The target is a DUF2007 domain-containing protein from an Acidobacteriota bacterium: MVNPEMTPILKTNDQGLLAVIESVLKGAEIPYFIRGAEAASLMPVNATIVVPAQFADAAKALLKETQEVHKSAES

The starting design is an 89-residue minibinder: SEQWFMLKVTEEQKDKLIDVFGKKSTLEKILREIKEKGVDTDNIEVEQEPLSPRYFGFRVPAKEGYELSKEDVEIINDVLERHVDKVLN

Predicted starting complex, target first:
């Protein structure tokens, strides 16, 4: 059993973005946890996605690509 | 502050762990065992945290101003690992 440091990689209240990011992280088999997801679905407050530090760089790279695609789809 | 403990699991293993560690009585027993081994449990909690997709974990938050020593973290890890092994084996 390992004792990782958990790193925040995204803080957002955009539920569409959260759903897409979850799908992307699952597909990449990157472990993740979403702090405040329940409250963020009910209120205009942010949820925070955290990942173990060893996956942070890979997760951030996927986020950058995902946010660009998500942003384009909104237009 | 908080300490995280995690392991990679199959979906079947994850379901078994969620079922067992989702019970407050299980977590209370774990805290008693940790206290018996010399860790100050008045300032910490133990919570299960399944990690998507193929991970299971525990979160051990500590009260503000309280820090777990490296020795305490090792004791907590050993207790948690023993309980996980009982579920999976």
């Amino acid at each position: 059993m390992v004792n990782p440091e958990m790193t925040p990689i995204l803080k957002t209240n955009d539920q569409g973005l959260l759903a897409v990011i979850e799908s992307v992280l699952k597909g990449a088999e990157i472990p993740y946890f979403i702090r405040g997801a329940e409250a963020a679905s009910l209120m205009p407050v942010n949820a925070t996605i955290v990942v173990p530090a060893q996956f942070a760089d890979a997760a951030k790279a996927l986020l950058k690509e995902t946010q660009e695609v998500h942003k384009s789809a909104e237009s | 502050s908080e300490q995280w403990f995690m392991l990679k699991v199959t979906e079947e293993q994850k379901d078994k762990l969620i079922d067992v560690f989702g019970k407050k009585s299980t977590l209370e027993k774990i805290l008693r065992e940790i206290k018996e081994k010399g860790v100050d449990t008045d300032n910490i909690e133990v919570e299960q945290e399944p990690l998507s997709p193929r991970y299971f974990g525990f979160r051990v938050p500590a009260k503000e101003g309280y820090e777990l020593s490296k020795e305490d973290v090792e004791i907590i890890n050993d207790v948690l690992e023993r309980h996980v092994d009982k579920v999976l084996n």

No design here has been made or tested, so structures and outcomes alike are computed.

The binder's first strand lies along the target's N-terminal segment, with a backbone hydrogen bond from binder Met6 to target Val2. Binder Phe5, Phe58 and Glu81 gather around target Met1. Binder Trp4 rests against target Pro4, Met6 and Phe33, while binder Glu2 forms a salt bridge with target Arg35. Binder residues 49 to 55 cover the target's stretch from Glu29 to Phe33. Each trial modifies the best design so far, called the baseline, and every replacement is in the binder.

The first trial combines Glu2Asp, Met6Phe, Lys8Ala and Phe58Leu. Glu2 pairs with target Arg35, Met6 touches target Val2, Pro4 and Pro52, Lys8 has no steady partner, and Phe58 meets target Met1. The predicted call is sharply reduced binding, and the baseline stays. The variant cannot be placed reliably, so there are no new contacts to separate the four effects.

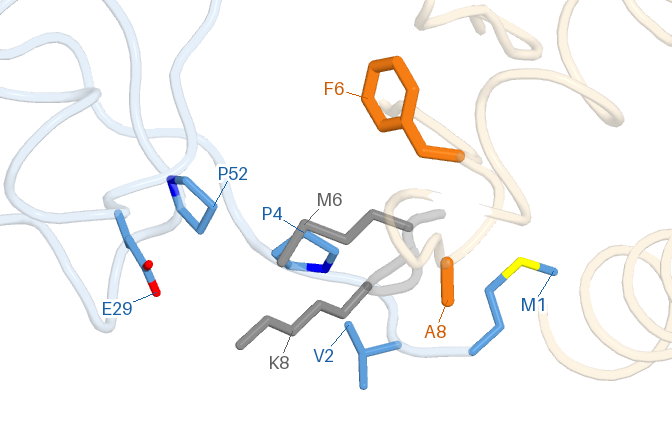
Met6Phe and Lys8Ala on the earlier pose near target Met1, Val2, Pro4, Glu29 and Pro52, with old side chains gray, new ones orange and target residues blue. In every panel, a dashed line is a polar contact in that particular model; only those that persist from model to model count as bonds in the text.

Next is Glu81Gln, in the third helix, where the glutamate leans on target Met1 and hydrogen-bonds to its backbone. This is expected to raise affinity, and it enters the baseline. Glutamine keeps the hydrogen bond, though not the packing. Binder Leu7 and Val84 now reach Met1, and binder Pro53 reaches target Lys26. A neutral amide probably costs less than a charge to bury beside a methionine.

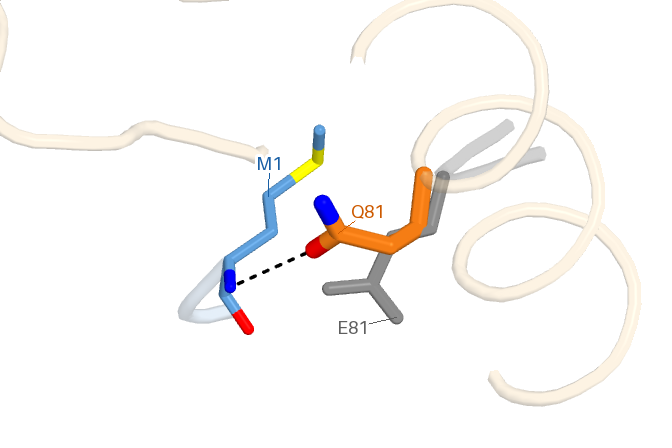
Glu81Gln beside target Met1.

Arg54Asn, Tyr55Lys, Glu71Lys and Asn77Arg come together. Arg54 forms a salt bridge with target Glu29, Tyr55 lies on target Pro31, Glu71 has no steady contact, and Asn77 grazes target Met1. Predicted affinity falls steeply, and the set is dropped. No dependable complex emerges. Losing both a charge pair and a ring against proline is a plausible cause, though neither loss is isolated.

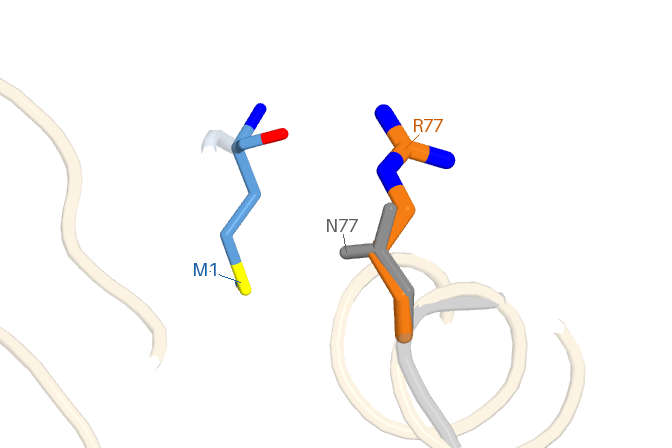
Asn77Arg on the earlier pose, near target Met1.

Leu51Met alters a loop residue that rests on target Pro31. The modelled complex forms about as readily, so the baseline keeps leucine. The flexible methionine touches target Tyr32 as well as Pro31, but the added contact brings no evident benefit.

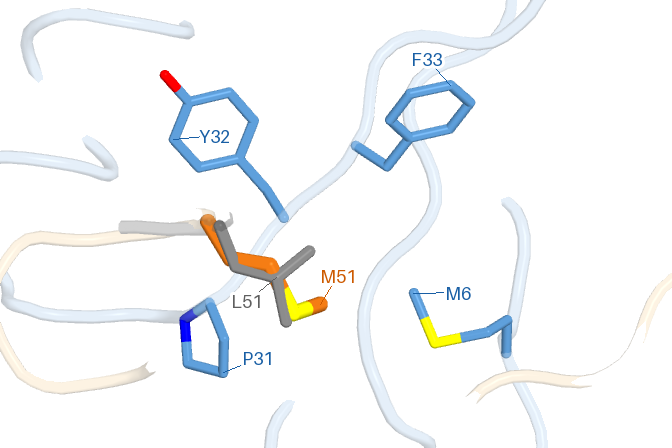
Leu51Met among target Met6, Pro31, Tyr32 and Phe33.

Here Leu51Phe is examined, replacing the same leucine over target Pro31. Predicted binding is essentially unaffected, and leucine again stays. The ring reaches target Met6, Pro31 and Tyr32, and binder Pro53 picks up target Glu29. The position seems to accept hydrophobic side chains of several shapes without rewarding bulk.

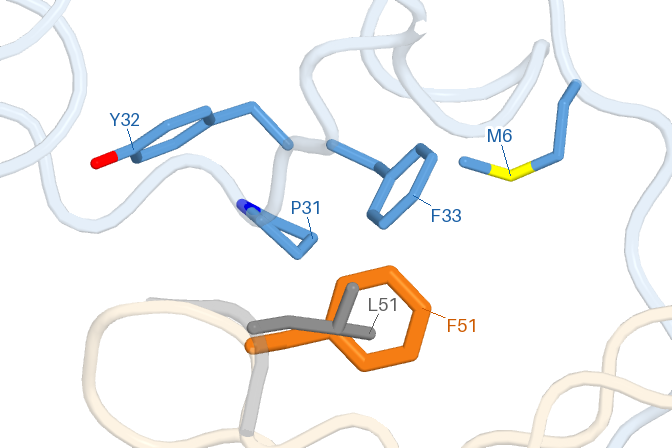
Leu51Phe among target Met6, Pro31, Tyr32 and Phe33.

The next trial makes Glu2Lys, Trp4His, Phe5Tyr and Met6Val in the first strand. Glu2 pairs with target Arg35, and Trp4 bonds to target Asn3 through the backbone while covering Pro4, Met6 and Phe33. Phe5 touches target Met1 and Asn3, and binder Met6 meets target Val2, Pro4, Pro31 and Pro52. The computed effect on binding is strongly negative, and nothing is kept. The binder has no trustworthy placement. Lysine may repel Arg35, and histidine offers less hydrophobic surface than tryptophan, but the blame cannot be divided.

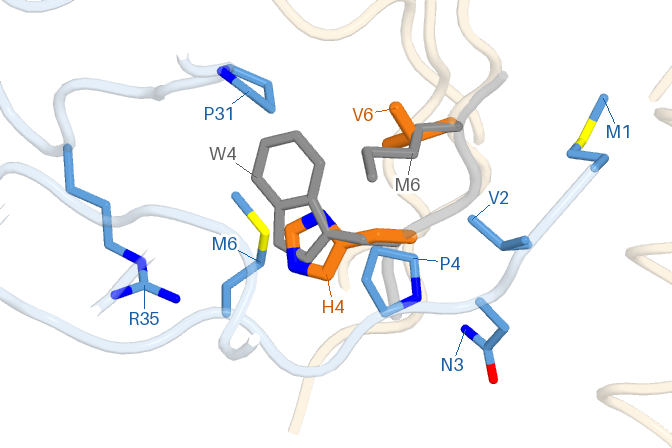
Trp4His and Met6Val on the earlier pose, near target Val2, Asn3, Pro4, Met6, Pro31 and Arg35.

Met6Leu, Arg54Leu and Asn77Leu replace, respectively, the methionine among the target's prolines, the partner of target Glu29 and a light contact with target Met1. The prediction is much weaker binding, leaving the baseline unchanged. Again the pose is unresolved. Both sets that remove Arg54 fare this way, which suggests that its salt bridge matters, although each carries other changes.

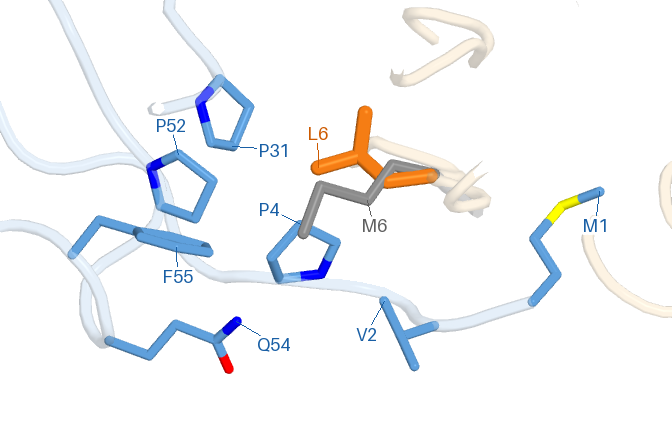
Met6Leu on the earlier pose, near target Val2, Pro4, Pro31 and Pro52.

Tyr55Trp enlarges the third-strand ring that lies on target Pro31. It is expected to leave affinity about intact and is not adopted here. Tryptophan keeps Pro31, touches target Phe55 and hydrogen-bonds to the backbone of target Glu29. Meanwhile binder Met6 trades its packing against target Val2 for target Met6, so gains and losses may cancel.

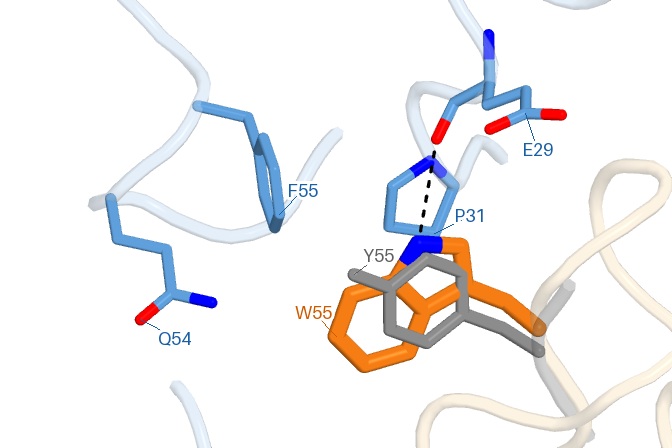
Tyr55Trp beside target Glu29, Pro31, Gln54 and Phe55.

Met6Ile, Ile34Leu, Leu51Met and Ser52Gly follow. Binder Met6 holds target Val2 and the prolines, Ile34 has no steady contact, and Leu51 covers target Pro31. Ser52 touches target Tyr32 and hydrogen-bonds to the backbone of target Ile30. Predicted affinity rises, and all four join the baseline. Ile6 keeps the backbone bond to Val2 and touches Pro4 and Pro52, Met51 adds Tyr32, and Leu34 still has no partner. Gly52 gives up the serine's hydrogen bond, and binder Trp4 loses target Pro4. These contacts do not explain the gain. Isoleucine's preference for strands or glycine's freedom in a loop might contribute.

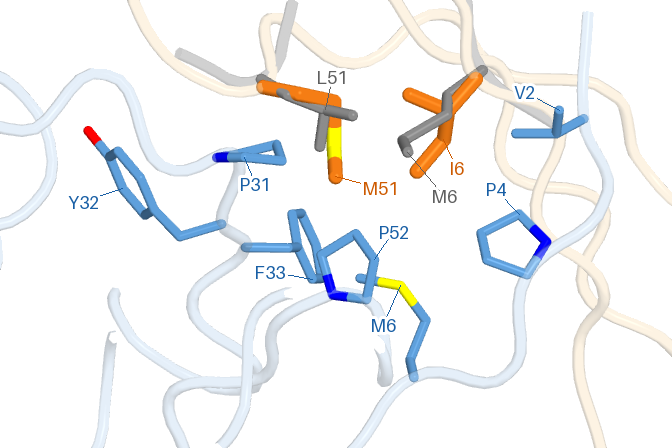
Met6Ile and Leu51Met near target Val2, Pro4, Pro31, Tyr32 and Pro52.

Pro50Glu is paired with Tyr55Trp. Pro50 has no steady target contact, while Tyr55 now touches target Pro31 and Phe55. The modelled complex forms more readily, and both are carried forward. Trp55 keeps those contacts and bonds to the backbone of target Glu29, presumably through its indole NH, while Glu50 only brushes target Tyr32. Since Tyr55Trp alone was neutral earlier, the gain may come from Glu50, the combination or the altered baseline.

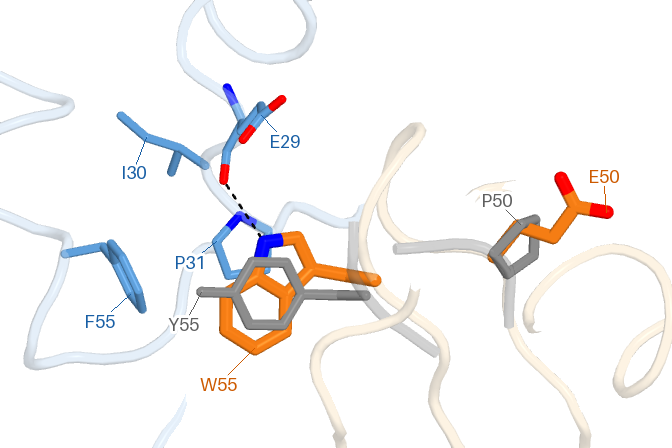
Tyr55Trp and Pro50Glu with target Glu29, Ile30, Pro31 and Phe55.

Now Glu49His, Pro53Asp and Asn77Asp are examined. The old residues lie against target Phe33, against Lys26 and just within reach of Met1, respectively. Predicted binding is enhanced, and this becomes the baseline. Each new residue keeps the same partner. Binder Gln81 regains its packing against Met1, but a few contacts elsewhere disappear and binder Arg59 comes near the like-charged target Arg35. Histidine may suit the Phe33 ring, and aspartate the positive Lys26, though no salt bridge appears and neither change is isolated.

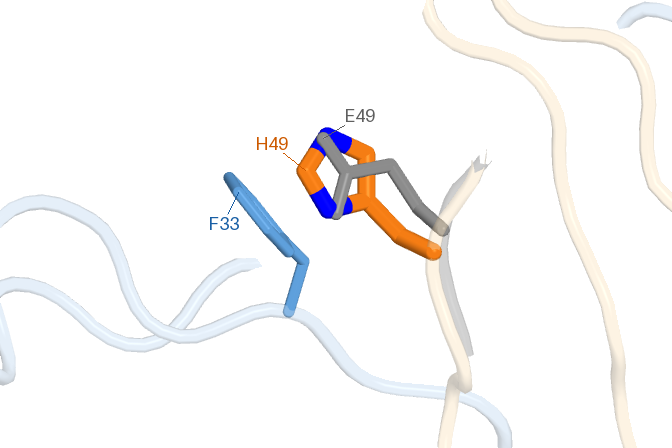
Glu49His beside target Phe33.

Phe58Ile and Leu80Arg replace two hydrophobic neighbours of target Met1. Their computed effect on binding is negative, so both are discarded. Ile58 loses the target, and Arg80 hydrogen-bonds to target Asn3 instead. The first strand also changes partners: binder Phe5 leaves Met1 and Asn3 for Val2, binder Trp4 pairs backbones with Asn3, and binder Ile6 loses its backbone bond to Val2. Opening the pocket around Met1 probably lets the target's N-terminus slip.

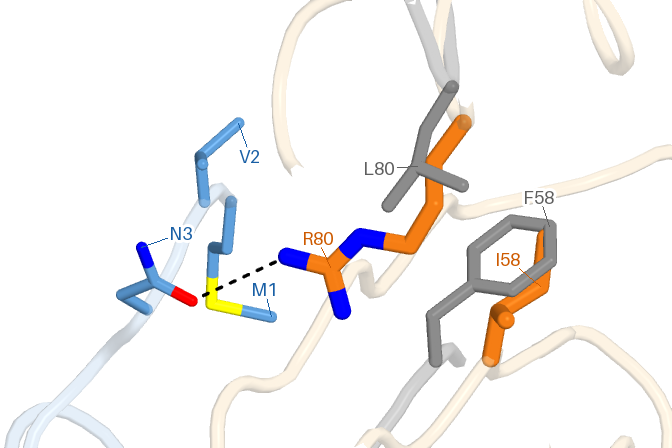
Leu80Arg and Phe58Ile near target Met1, Val2 and Asn3.

Glu50Asp and Phe58Leu change a slight contact with target Tyr32 and the ring against target Met1. The predicted call is greatly reduced binding, and the baseline stands. Asp50 still skims Tyr32, but Leu58 makes no steady contact and the first strand shifts just as before. The same slip with Leu80 intact points to the missing Phe58 ring as its likely cause.

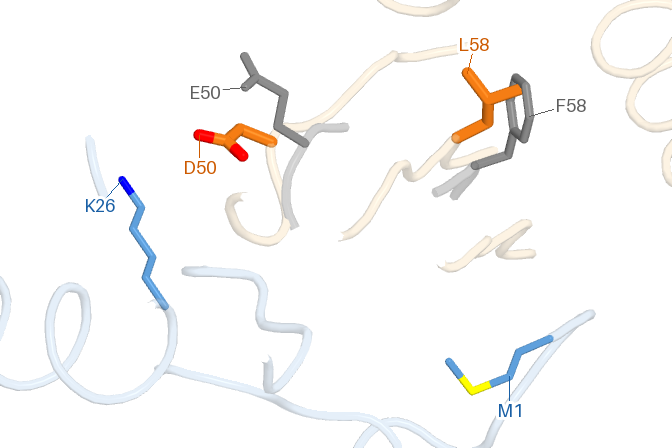
Glu50Asp and Phe58Leu with target Met1 and Lys26.

Gln3Glu and Ile6Tyr come next. Gln3 hydrogen-bonds to target Asn3, while Ile6 pairs backbones with target Val2 and touches Pro4 and Pro31. Affinity is expected to stay about level, and neither is kept. Both hydrogen bonds survive, Tyr6 adds packing with target Val2 and Pro52, and binder Asp77 bonds to the backbone of target Met1. Position 6 apparently has room for a ring, so size alone is unlikely to explain the earlier result with Met6Phe.

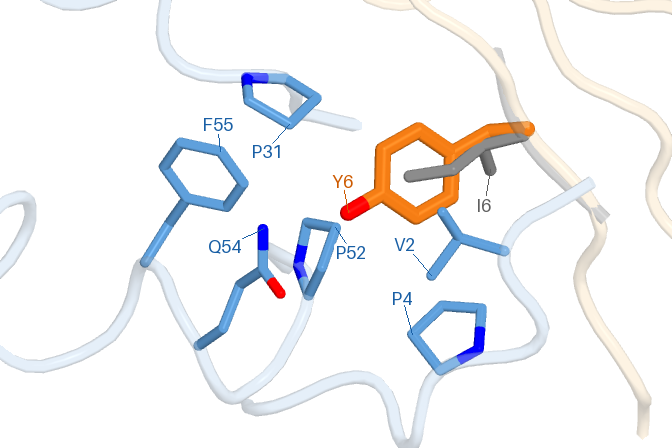
Ile6Tyr near target Val2, Pro4, Pro31 and Pro52.

Through Glu50Asn and Asp53Glu, the binder is modified where it grazes target Tyr32 and rests against target Lys26. Its predicted affinity falls, and the pair is set aside. Both contacts persist, and binder Met51 even gains a backbone bond to Tyr32, so the contacts leave the decline unexplained.

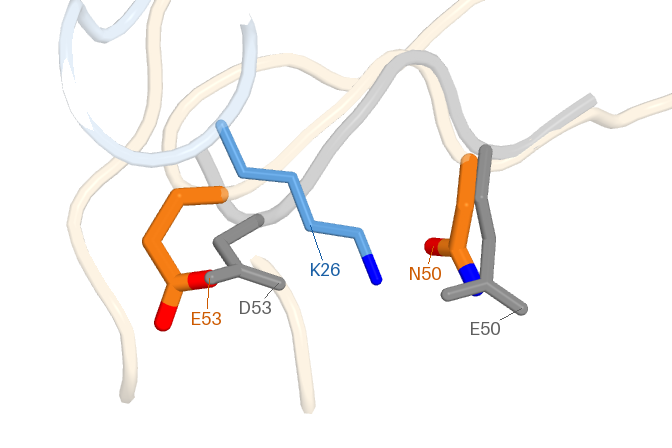
Asp53Glu and Glu50Asn with target Lys26.

Gly52Phe, Trp55Leu and Asp77Tyr are tried together. Gly52 sits lightly by target Lys26 and Tyr32, Trp55 engages target Glu29, Pro31 and Phe55, and Asp77 skims target Met1. The modelled complex forms far less readily, and the baseline is retained. Phe52 presses against target Glu29, Ile30 and Pro31, and Tyr77 gains Met1 and Val2, but Leu55 keeps only Pro31. Binder Ile6 and Met51 both lose Pro31, and binder Lys8 loses a salt bridge to Glu29. Bulk at 52 and the missing ring at 55 probably disturb the fit around that proline.

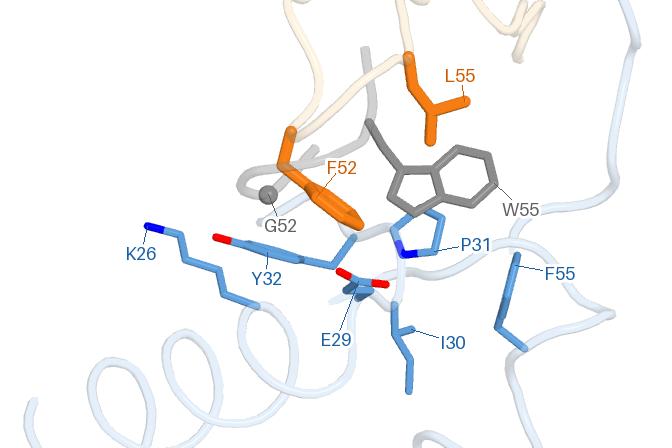
Gly52Phe and Trp55Leu near target Lys26, Glu29, Ile30, Pro31, Tyr32 and Phe55.

Here Glu2Ser, Arg59Glu, Asp77Met and Leu80Asp are examined. Glu2 pairs with target Arg35, Arg59 sits near that same positive charge, and Asp77 and Leu80 border target Met1, the leucine more closely. Predicted binding is diminished, and the set is not kept. Glu59 takes over the salt bridge as Ser2 nearly lets go, Met77 touches target Val2, and Asp80 loses contact. The bridge is merely relocated, so stripping a hydrophobic wall from Met1 may be the greater cost.

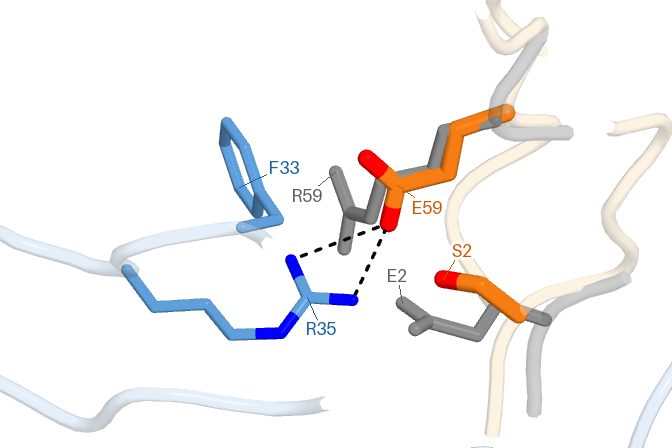
Arg59Glu and Glu2Ser near target Phe33 and Arg35.

The best design overall is the baseline completed by Glu49His, Pro53Asp and Asn77Asp: SEQWFILKVTEEQKDKLIDVFGKKSTLEKILRELKEKGVDTDNIEVEQHEMGDRWFGFRVPAKEGYELSKEDVEIIDDVLQRHVDKVLN

It also carries Glu81Gln, Met6Ile, Ile34Leu, Leu51Met, Ser52Gly, Pro50Glu and Tyr55Trp. Its interface is modelled with confidence, and it is predicted to bind far better than the start.

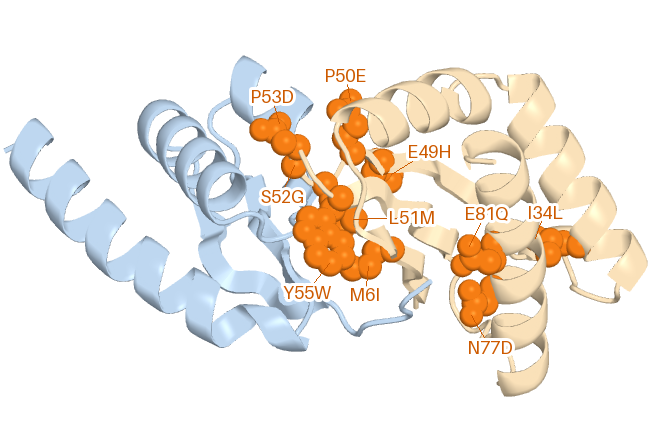
The final complex, with the target pale blue, the binder pale orange and side chains that differ from the start as orange spheres.

The predictions favor a binder that encloses target Met1 with hydrophobic side chains, here Phe5, Leu7, Phe58 and Leu80, and offers its backbone a neutral partner, Gln81. The first strand should keep its backbone bonds to target Val2 and Asn3, with Trp4 against target Met6 and Phe33 and isoleucine, or comparably tyrosine, at position 6.

Around target Pro31, the predictions favor an aromatic ring at binder position 55, a hydrophobic residue at 51 and a small one at 52. The preferred designs also keep binder Arg54 and Lys8 paired with target Glu29, Glu2 with target Arg35, His49 against target Phe33 and Asp53 by target Lys26, although that evidence comes from grouped replacements.

The changes to avoid, with the same caution, are a smaller aliphatic residue at 58, a charge at 80, bulk at 52, and loss of the ring at 55 or the arginine at 54. Extra contacts alone often leave predicted binding unchanged, so preserving the fit around target Met1 and Pro31 comes first.